Student: What surface does this minibinder cover on its target, a Bacillus DUF1934 domain-containing protein?

Target: MPPRQTEQIPVTIQIKTVIQQGDDTETYRLTAFGQYQQTATAAYLRYEEVMDGDVGNVKTTIKVSETETLILRNGAVKMRMVLRPGIEVSGTYHSPHGIMETVITAQEIDHSFNGQTNEGIINLTYDLNVQGTLAGTYHLEIKFKEEQI

Starting binder: SEDERLLEEFARYAREAKTADRDEAGEILDRMEEVADRISDEKLRRRLKRRVRFLRAMHEKGRSLGGAVFFLMHEMNPFALQ

Modelled complex:
Amino acid sequence: MPPRQTEQIPVTIQIKTVIQQGDDTETYRLTAFGQYQQTATAAYLRYEEVMDGDVGNVKTTIKVSETETLILRNGAVKMRMVLRPGIEVSGTYHSPHGIMETVITAQEIDHSFNGQTNEGIINLTYDLNVQGTLAGTYHLEIKFKEEQI
Amino acid sequence: SEDERLLEEFARYAREAKTADRDEAGEILDRMEEVADRISDEKLRRRLKRRVRFLRAMHEKGRSLGGAVFFLMHEMNPFALQ
Repeated sequence: MPPRQTEQIPVTIQIKTVIQQGDDTETYRLTAFGQYQQTATAAYLRYEEVMDGDVGNVKTTIKVSETETLILRNGAVKMRMVLRPGIEVSGTYHSPHGIMETVITAQEIDHSFNGQTNEGIINLTYDLNVQGTLAGTYHLEIKFKEEQI
Repeated sequence: SEDERLLEEFARYAREAKTADRDEAGEILDRMEEVADRISDEKLRRRLKRRVRFLRAMHEKGRSLGGAVFFLMHEMNPFALQ
């Protein structure tokens, strides 16, 4: 049996985040470099970002499985987000300035990967409450493609 | 522009709020709201006023503003507040 679970494809990643609060939106973009891995049960996207202001680095893993999506952020901040459509999931956001309680309710999760082009997309939509206050509705469009040399 | 100057002033107050004690934080939030009210661009003004409301909600719950300001700077608009 092939050891595909241990092979990772190096990818360039473009993340577009749209945060919606009422009629207002804010759009942010991040380019990152990381790894993509498909197993029998899940797809994994891993990357690292450098946070501004000497805050440090954060390693992010996005695991897309049939029943849920997990976003794990570890480093200068720590956050574990479980995205299950229609279900409120409580969690925490650990920052250098303390821990904040979160509640995340996912609306939409989509994932596709084209094995002939080694390109893919992950779309996530969720509501984020921080300490009982609505931070917004987040729309993440995560495009990735095999890194070219 | 005057909006760019006001945005920089807003960001400065936000950084002050990170280390302020509880009484100081309330005063700083008032100044941040005053600055936001002077923004001429309607979309930017609404954005900044929502941020003040977010921080006031944390302040009213007895929370330190440091974490909330950190979240706004790094998870909601990293380039506008730095």

Tutor: It covers strands and loops bearing an acidic edge (D23, D24, E26) and a largely hydrophobic patch (V55, V77, Y93, M100, V130). All structures and binding changes here are computed, with no measurement to confirm them. Each variant is compared with the parent sequence, the best binder so far.

Student: How would the binder mutations K to E at position 61 and F to R at position 71 change the interaction?

Tutor: They are predicted to weaken it. Binder position 61 loses hydrogen bonds to target Q131 and T133, and the pose changes. R71 abandons the hydrophobic patch, which probably suits its charge poorly.

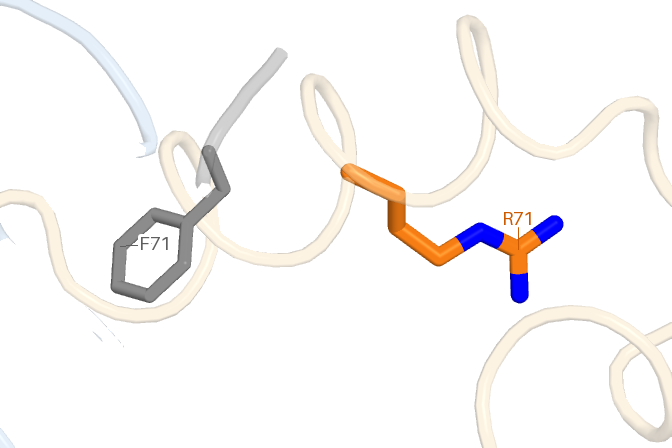
F to R at position 71, with the old binder overlaid on the new pose: old side chain gray, new orange, and no target residue (otherwise blue) near enough to draw. Each close-up shows one of several predicted models, with close polar atoms joined by dashes; the text follows the consensus of the predictions, so the two can differ.

Student: With M to Q at position 73 and A to E at position 80, is the binder stronger or weaker?

Tutor: Stronger, by prediction, so both enter the parent sequence. Their own contacts don't explain it: position 73 makes no lasting contact either way, and E80 approaches the like-charged target E26. Elsewhere, hydrogen bonds form to target Y138 and Q21.

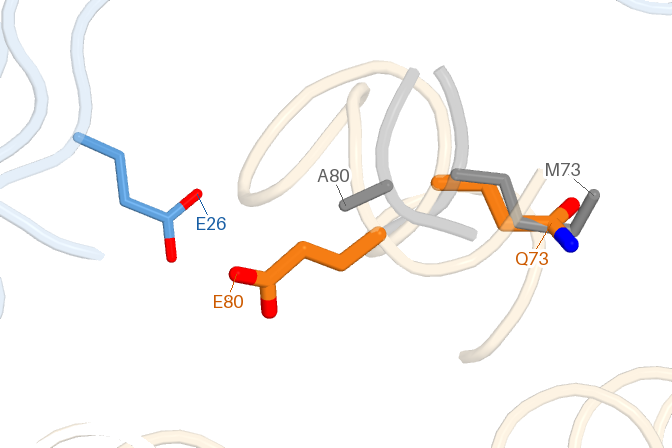
M to Q at position 73 and A to E at position 80, with target E26.

Student: Do G to L at position 67 and E to P at position 75 reduce affinity?

Tutor: Yes, predicted affinity falls sharply. Binder L67 presses against target H97, G98 and M100, and the pose shifts. Proline forfeits glutamate's salt bridge to target R73 and hydrogen bond to Y93, and may distort the helix.

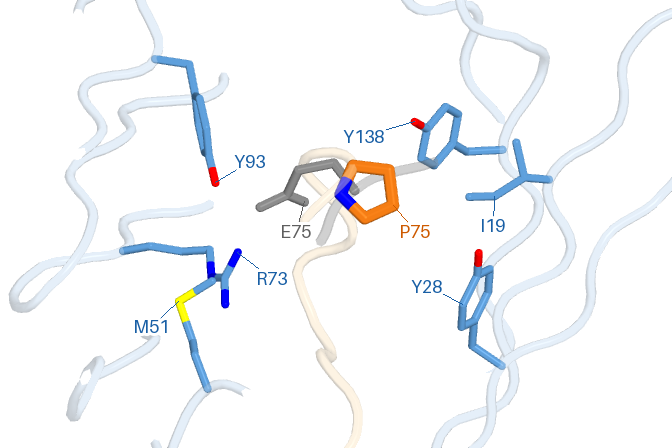
E to P at position 75, with target I19, R73, Y93 and Y138.

Student: Might F to H at position 70 with F to Y at position 71 bind more poorly?

Tutor: Yes, much poorer binding is expected. Both rings still pack, adding hydrogen bonds to target Y93 and Y138, but Y71 leaves target Y93, V130 and A135. Burying polar groups may cost more than those bonds repay.

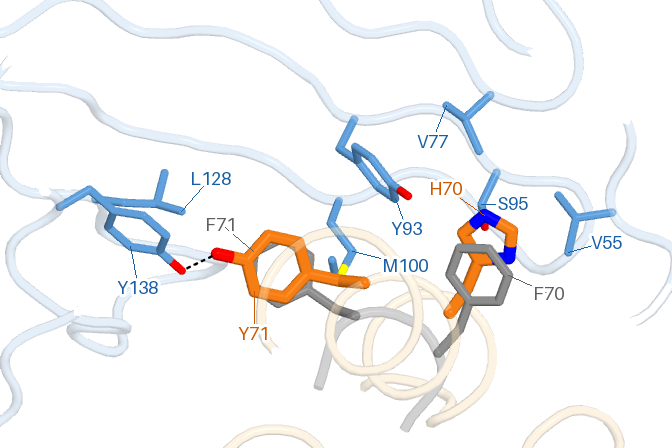
F to H at position 70 and F to Y at position 71, with target Y93, M100 and Y138.

Student: How would F to V at position 71 and H to R at position 74 change binding?

Tutor: They would greatly weaken it, the prediction suggests. The parent's F71 rests on the hydrophobic patch and its H74 on target M51, but the variant cannot be placed reliably, so its contacts are uncertain.

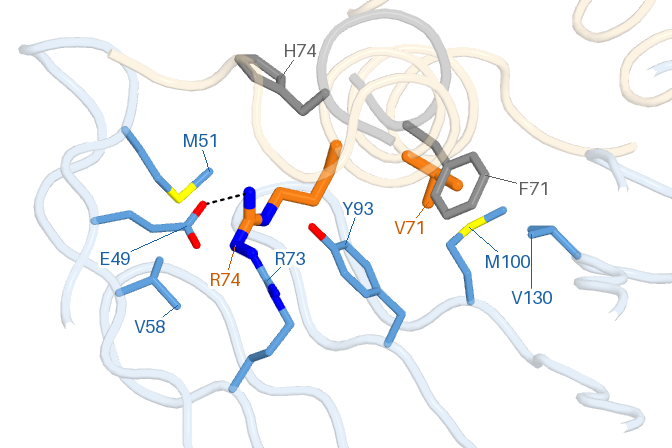
F to V at position 71 and H to R at position 74, with target M51, R73 and Y93.

Student: Would you call R to Y at position 63 with F to R at position 79 stronger or weaker?

Tutor: Stronger in the model, and both carry forward. Binder position 63 moves from target Q131 onto G98, I99 and M100, while position 79 trades packing against target Y28 for a salt bridge with E26. Either match could help: ring to nonpolar surface, or base to acid.

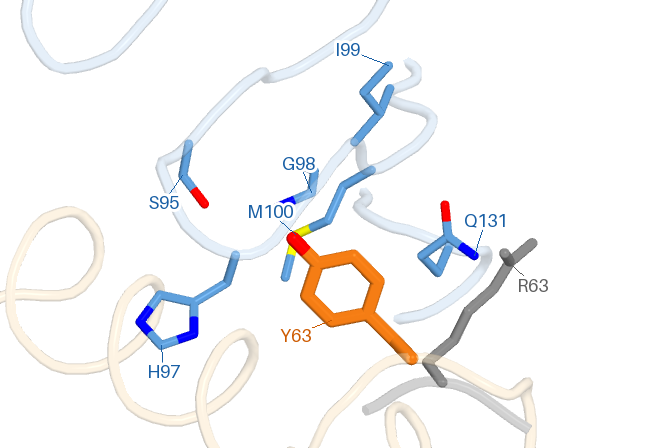
R to Y at position 63, with target G98, I99, M100 and Q131.

Student: Do M to P at position 76 and R to Y at position 79 lower affinity?

Tutor: Yes, computed affinity drops steeply. The binder loses M76's packing against target A135 and R79's salt bridge to target E26. Proline may also strain the helix end.

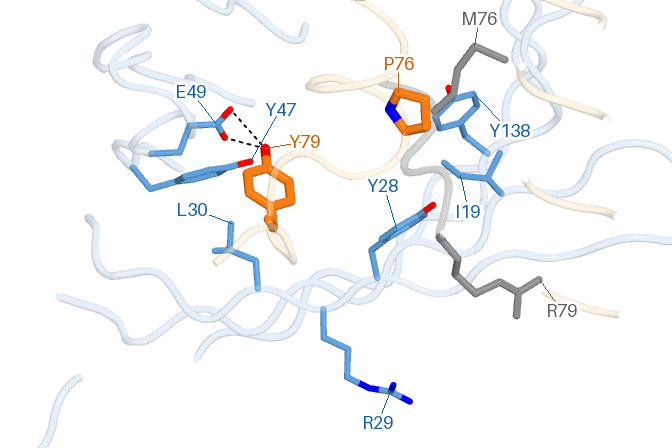
M to P at position 76 and R to Y at position 79, with target I19, Y28 and Y138.

Student: Might the variant with K to R at position 43 and M to H at position 76 bind less well?

Tutor: Yes, poorer binding is expected. Binder position 43 loses only a glancing contact with target D24. H76 exchanges target A135 for I19 and a hydrogen bond to Y138, while binder R79 loses its salt bridge.

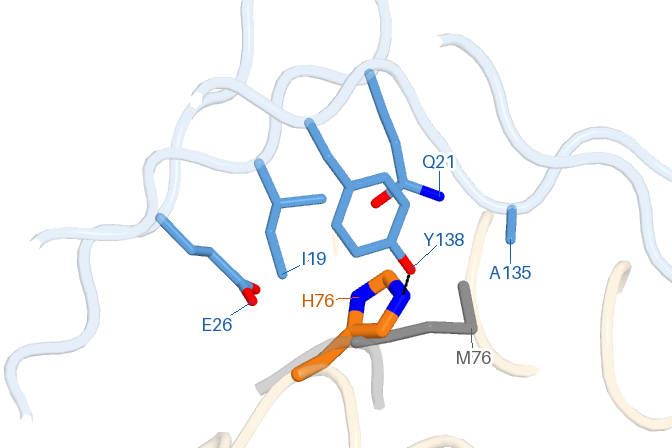
M to H at position 76, with target I19, A135 and Y138.

Student: How would R to S at position 50 and F to T at position 71 affect the interaction?

Tutor: They are predicted to weaken it greatly. Serine loses arginine's hydrogen bond to target Q21 and salt bridge to D24, and threonine merely grazes the hydrophobic patch. Both seem too short.

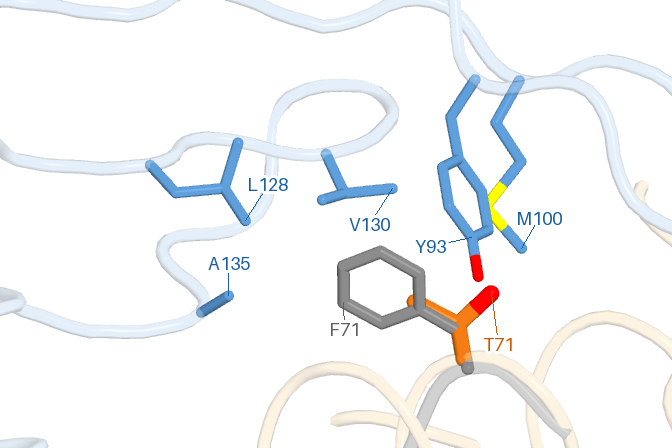
F to T at position 71, with target Y93, M100 and V130.

Student: Stronger or weaker with G to A at position 67 and M to A at position 76?

Tutor: Weaker, as modelled. Binder A67 gains packing but loses glycine's backbone hydrogen bond to target H97. A76 gives up target A135, although its backbone bonds to target Y28.

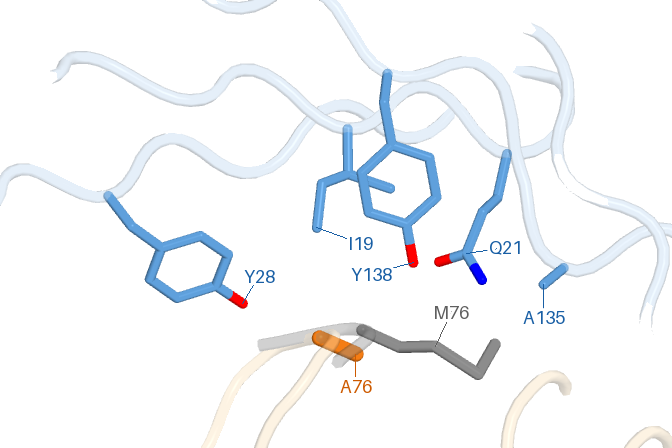
M to A at position 76, with target Y28 and A135.

Student: Do G to P at position 66 and F to L at position 70 reduce affinity?

Tutor: Yes, a large loss is predicted. Binder P66 settles against target H97, but where F70 meets target V55, V77, S95, P96 and H97, leucine keeps only V55. This site probably prefers a broad, nonpolar ring.

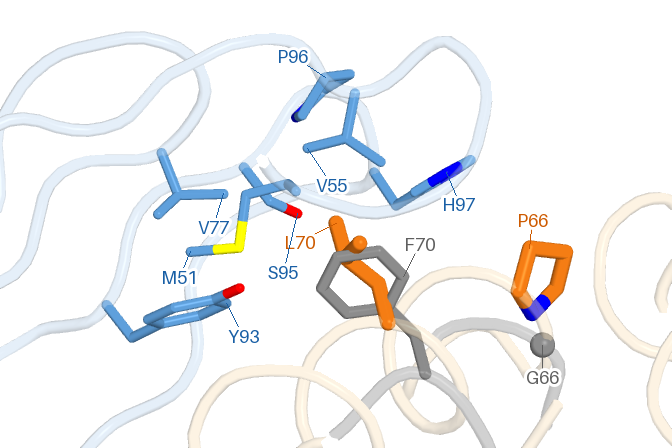
G to P at position 66 and F to L at position 70, with target V55, V77 and H97.

Student: Might K to A at position 18 with F to R at position 70 bind more poorly?

Tutor: Yes, far poorer binding is expected. Binder position 18 only brushes target H97 either way. R70 keeps H97 and gains a backbone hydrogen bond to target Y93, but leaves both valines, plausibly because of its charge.

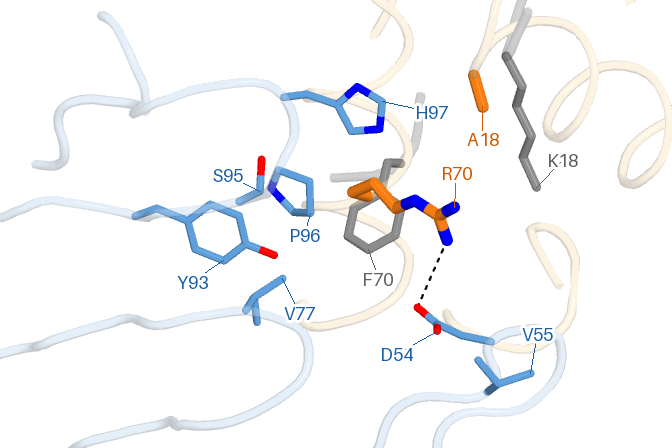
K to A at position 18 and F to R at position 70, with target V55, Y93 and H97.

Student: How would S to P at position 64 and R to Y at position 79 change binding?

Tutor: They likely wouldn't, by prediction, so the parent sequence stays. Binder position 64 loses a faint contact with target H97. Y79 replaces the salt bridge with packing against target Y28, perhaps an even trade.

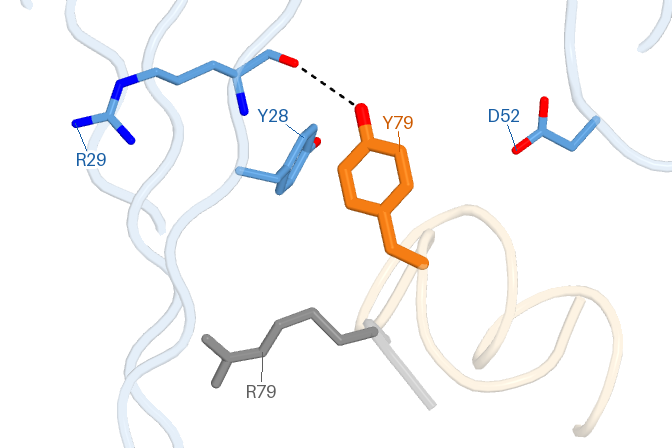
R to Y at position 79, with the old binder overlaid on the new pose, and target Y28, R29 and D52.

Student: Would R to L at position 50 and G to D at position 67 give a stronger or weaker binder?

Tutor: Much weaker, as computed. Leucine cannot reproduce arginine's polar bonds to target Q21 and D24. Aspartate hydrogen-bonds to target G98 instead of H97, putting charge where space may be tight.

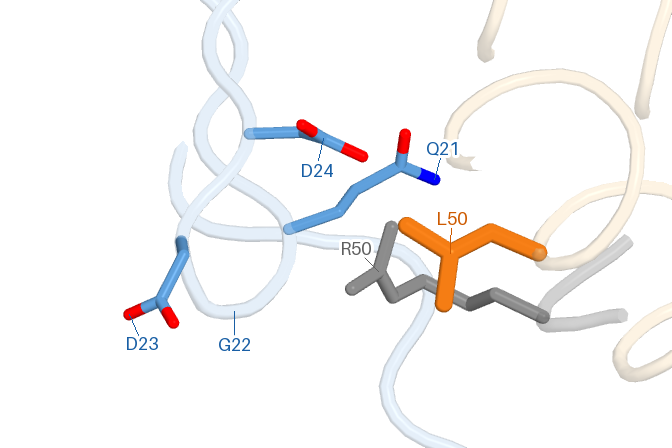
R to L at position 50, with target Q21 and D24.

Student: Do K to H at position 61 and M to W at position 76 lower affinity?

Tutor: Yes, predicted affinity falls. Binder H61 keeps the hydrogen bond to target Q131 but loses T133. W76 adds target I19, Q21 and E26 to A135, yet binder R79's salt bridge disappears, so extra packing need not mean a net gain.

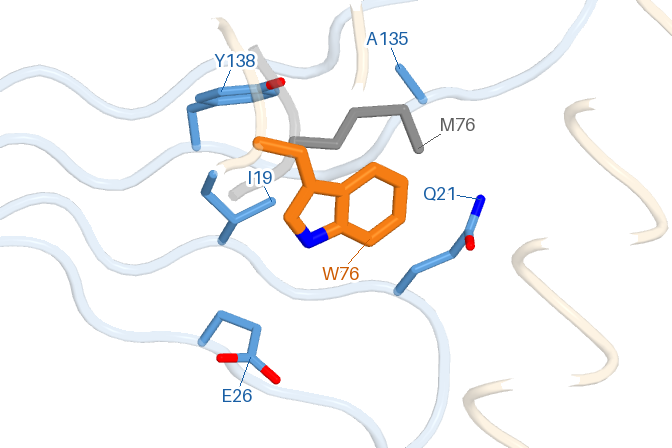
M to W at position 76, with target I19, Q21, E26 and A135.

Student: Might K to N at position 18 with R to S at position 51 bind less well?

Tutor: No, similar binding is expected, and the parent sequence stays. Binder position 18 still skims target H97. Serine drops arginine's bonds to target Q21 and E26, perhaps tolerable because other binder arginines engage that edge.

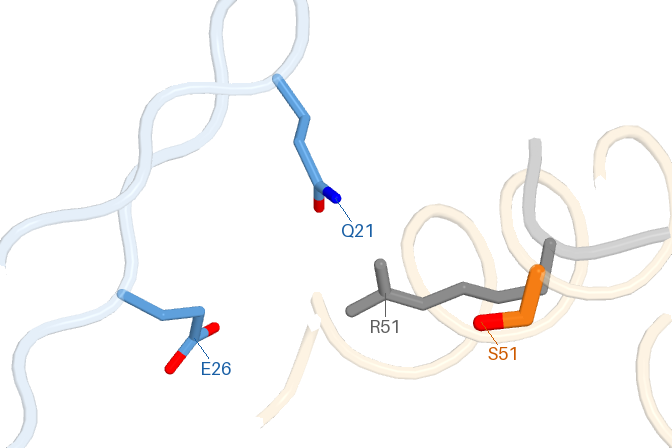
R to S at position 51, with target Q21 and E26.

Student: Which design is best overall?

Tutor: The one combining R to Y at position 63, M to Q at position 73, F to R at position 79 and A to E at position 80. It is predicted to bind far better than the start, with a confidently modelled interface.

Final binder: SEDERLLEEFARYAREAKTADRDEAGEILDRMEEVADRISDEKLRRRLKRRVRFLRAMHEKGYSLGGAVFFLQHEMNPRELQ

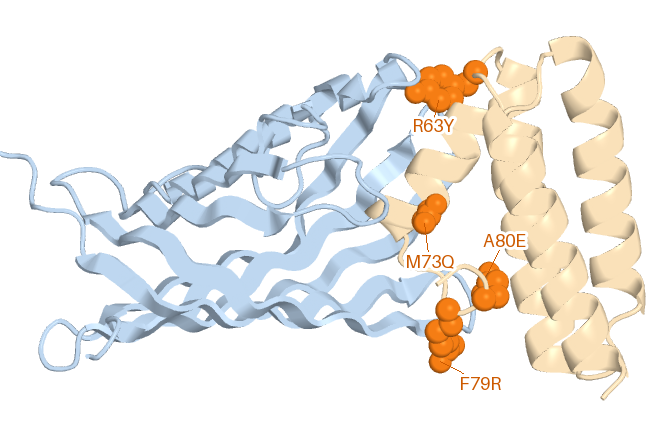
The final complex, target pale blue and binder pale orange, with side chains that differ from the start as orange spheres.

Student: What does this target want from a binder?

Tutor: The mutations come in pairs, so individual roles are inferred. The predictions favor nonpolar rings at binder positions 70 and 71 on the hydrophobic patch, glycine at 67 beside target H97, and methionine at 76 against target A135. Around these, they favor binder R50 pairing with target D24, E75 with target R73, and K61 bonding to target Q131 and T133. Binder Y63 with R79 helps, as does Q73 with E80, though positions 51 and 79 tolerate some change. They disfavor smaller, polar or charged replacements for the two phenylalanines, added bulk at 67, proline at 75 or 76, and losing the arginine at 50.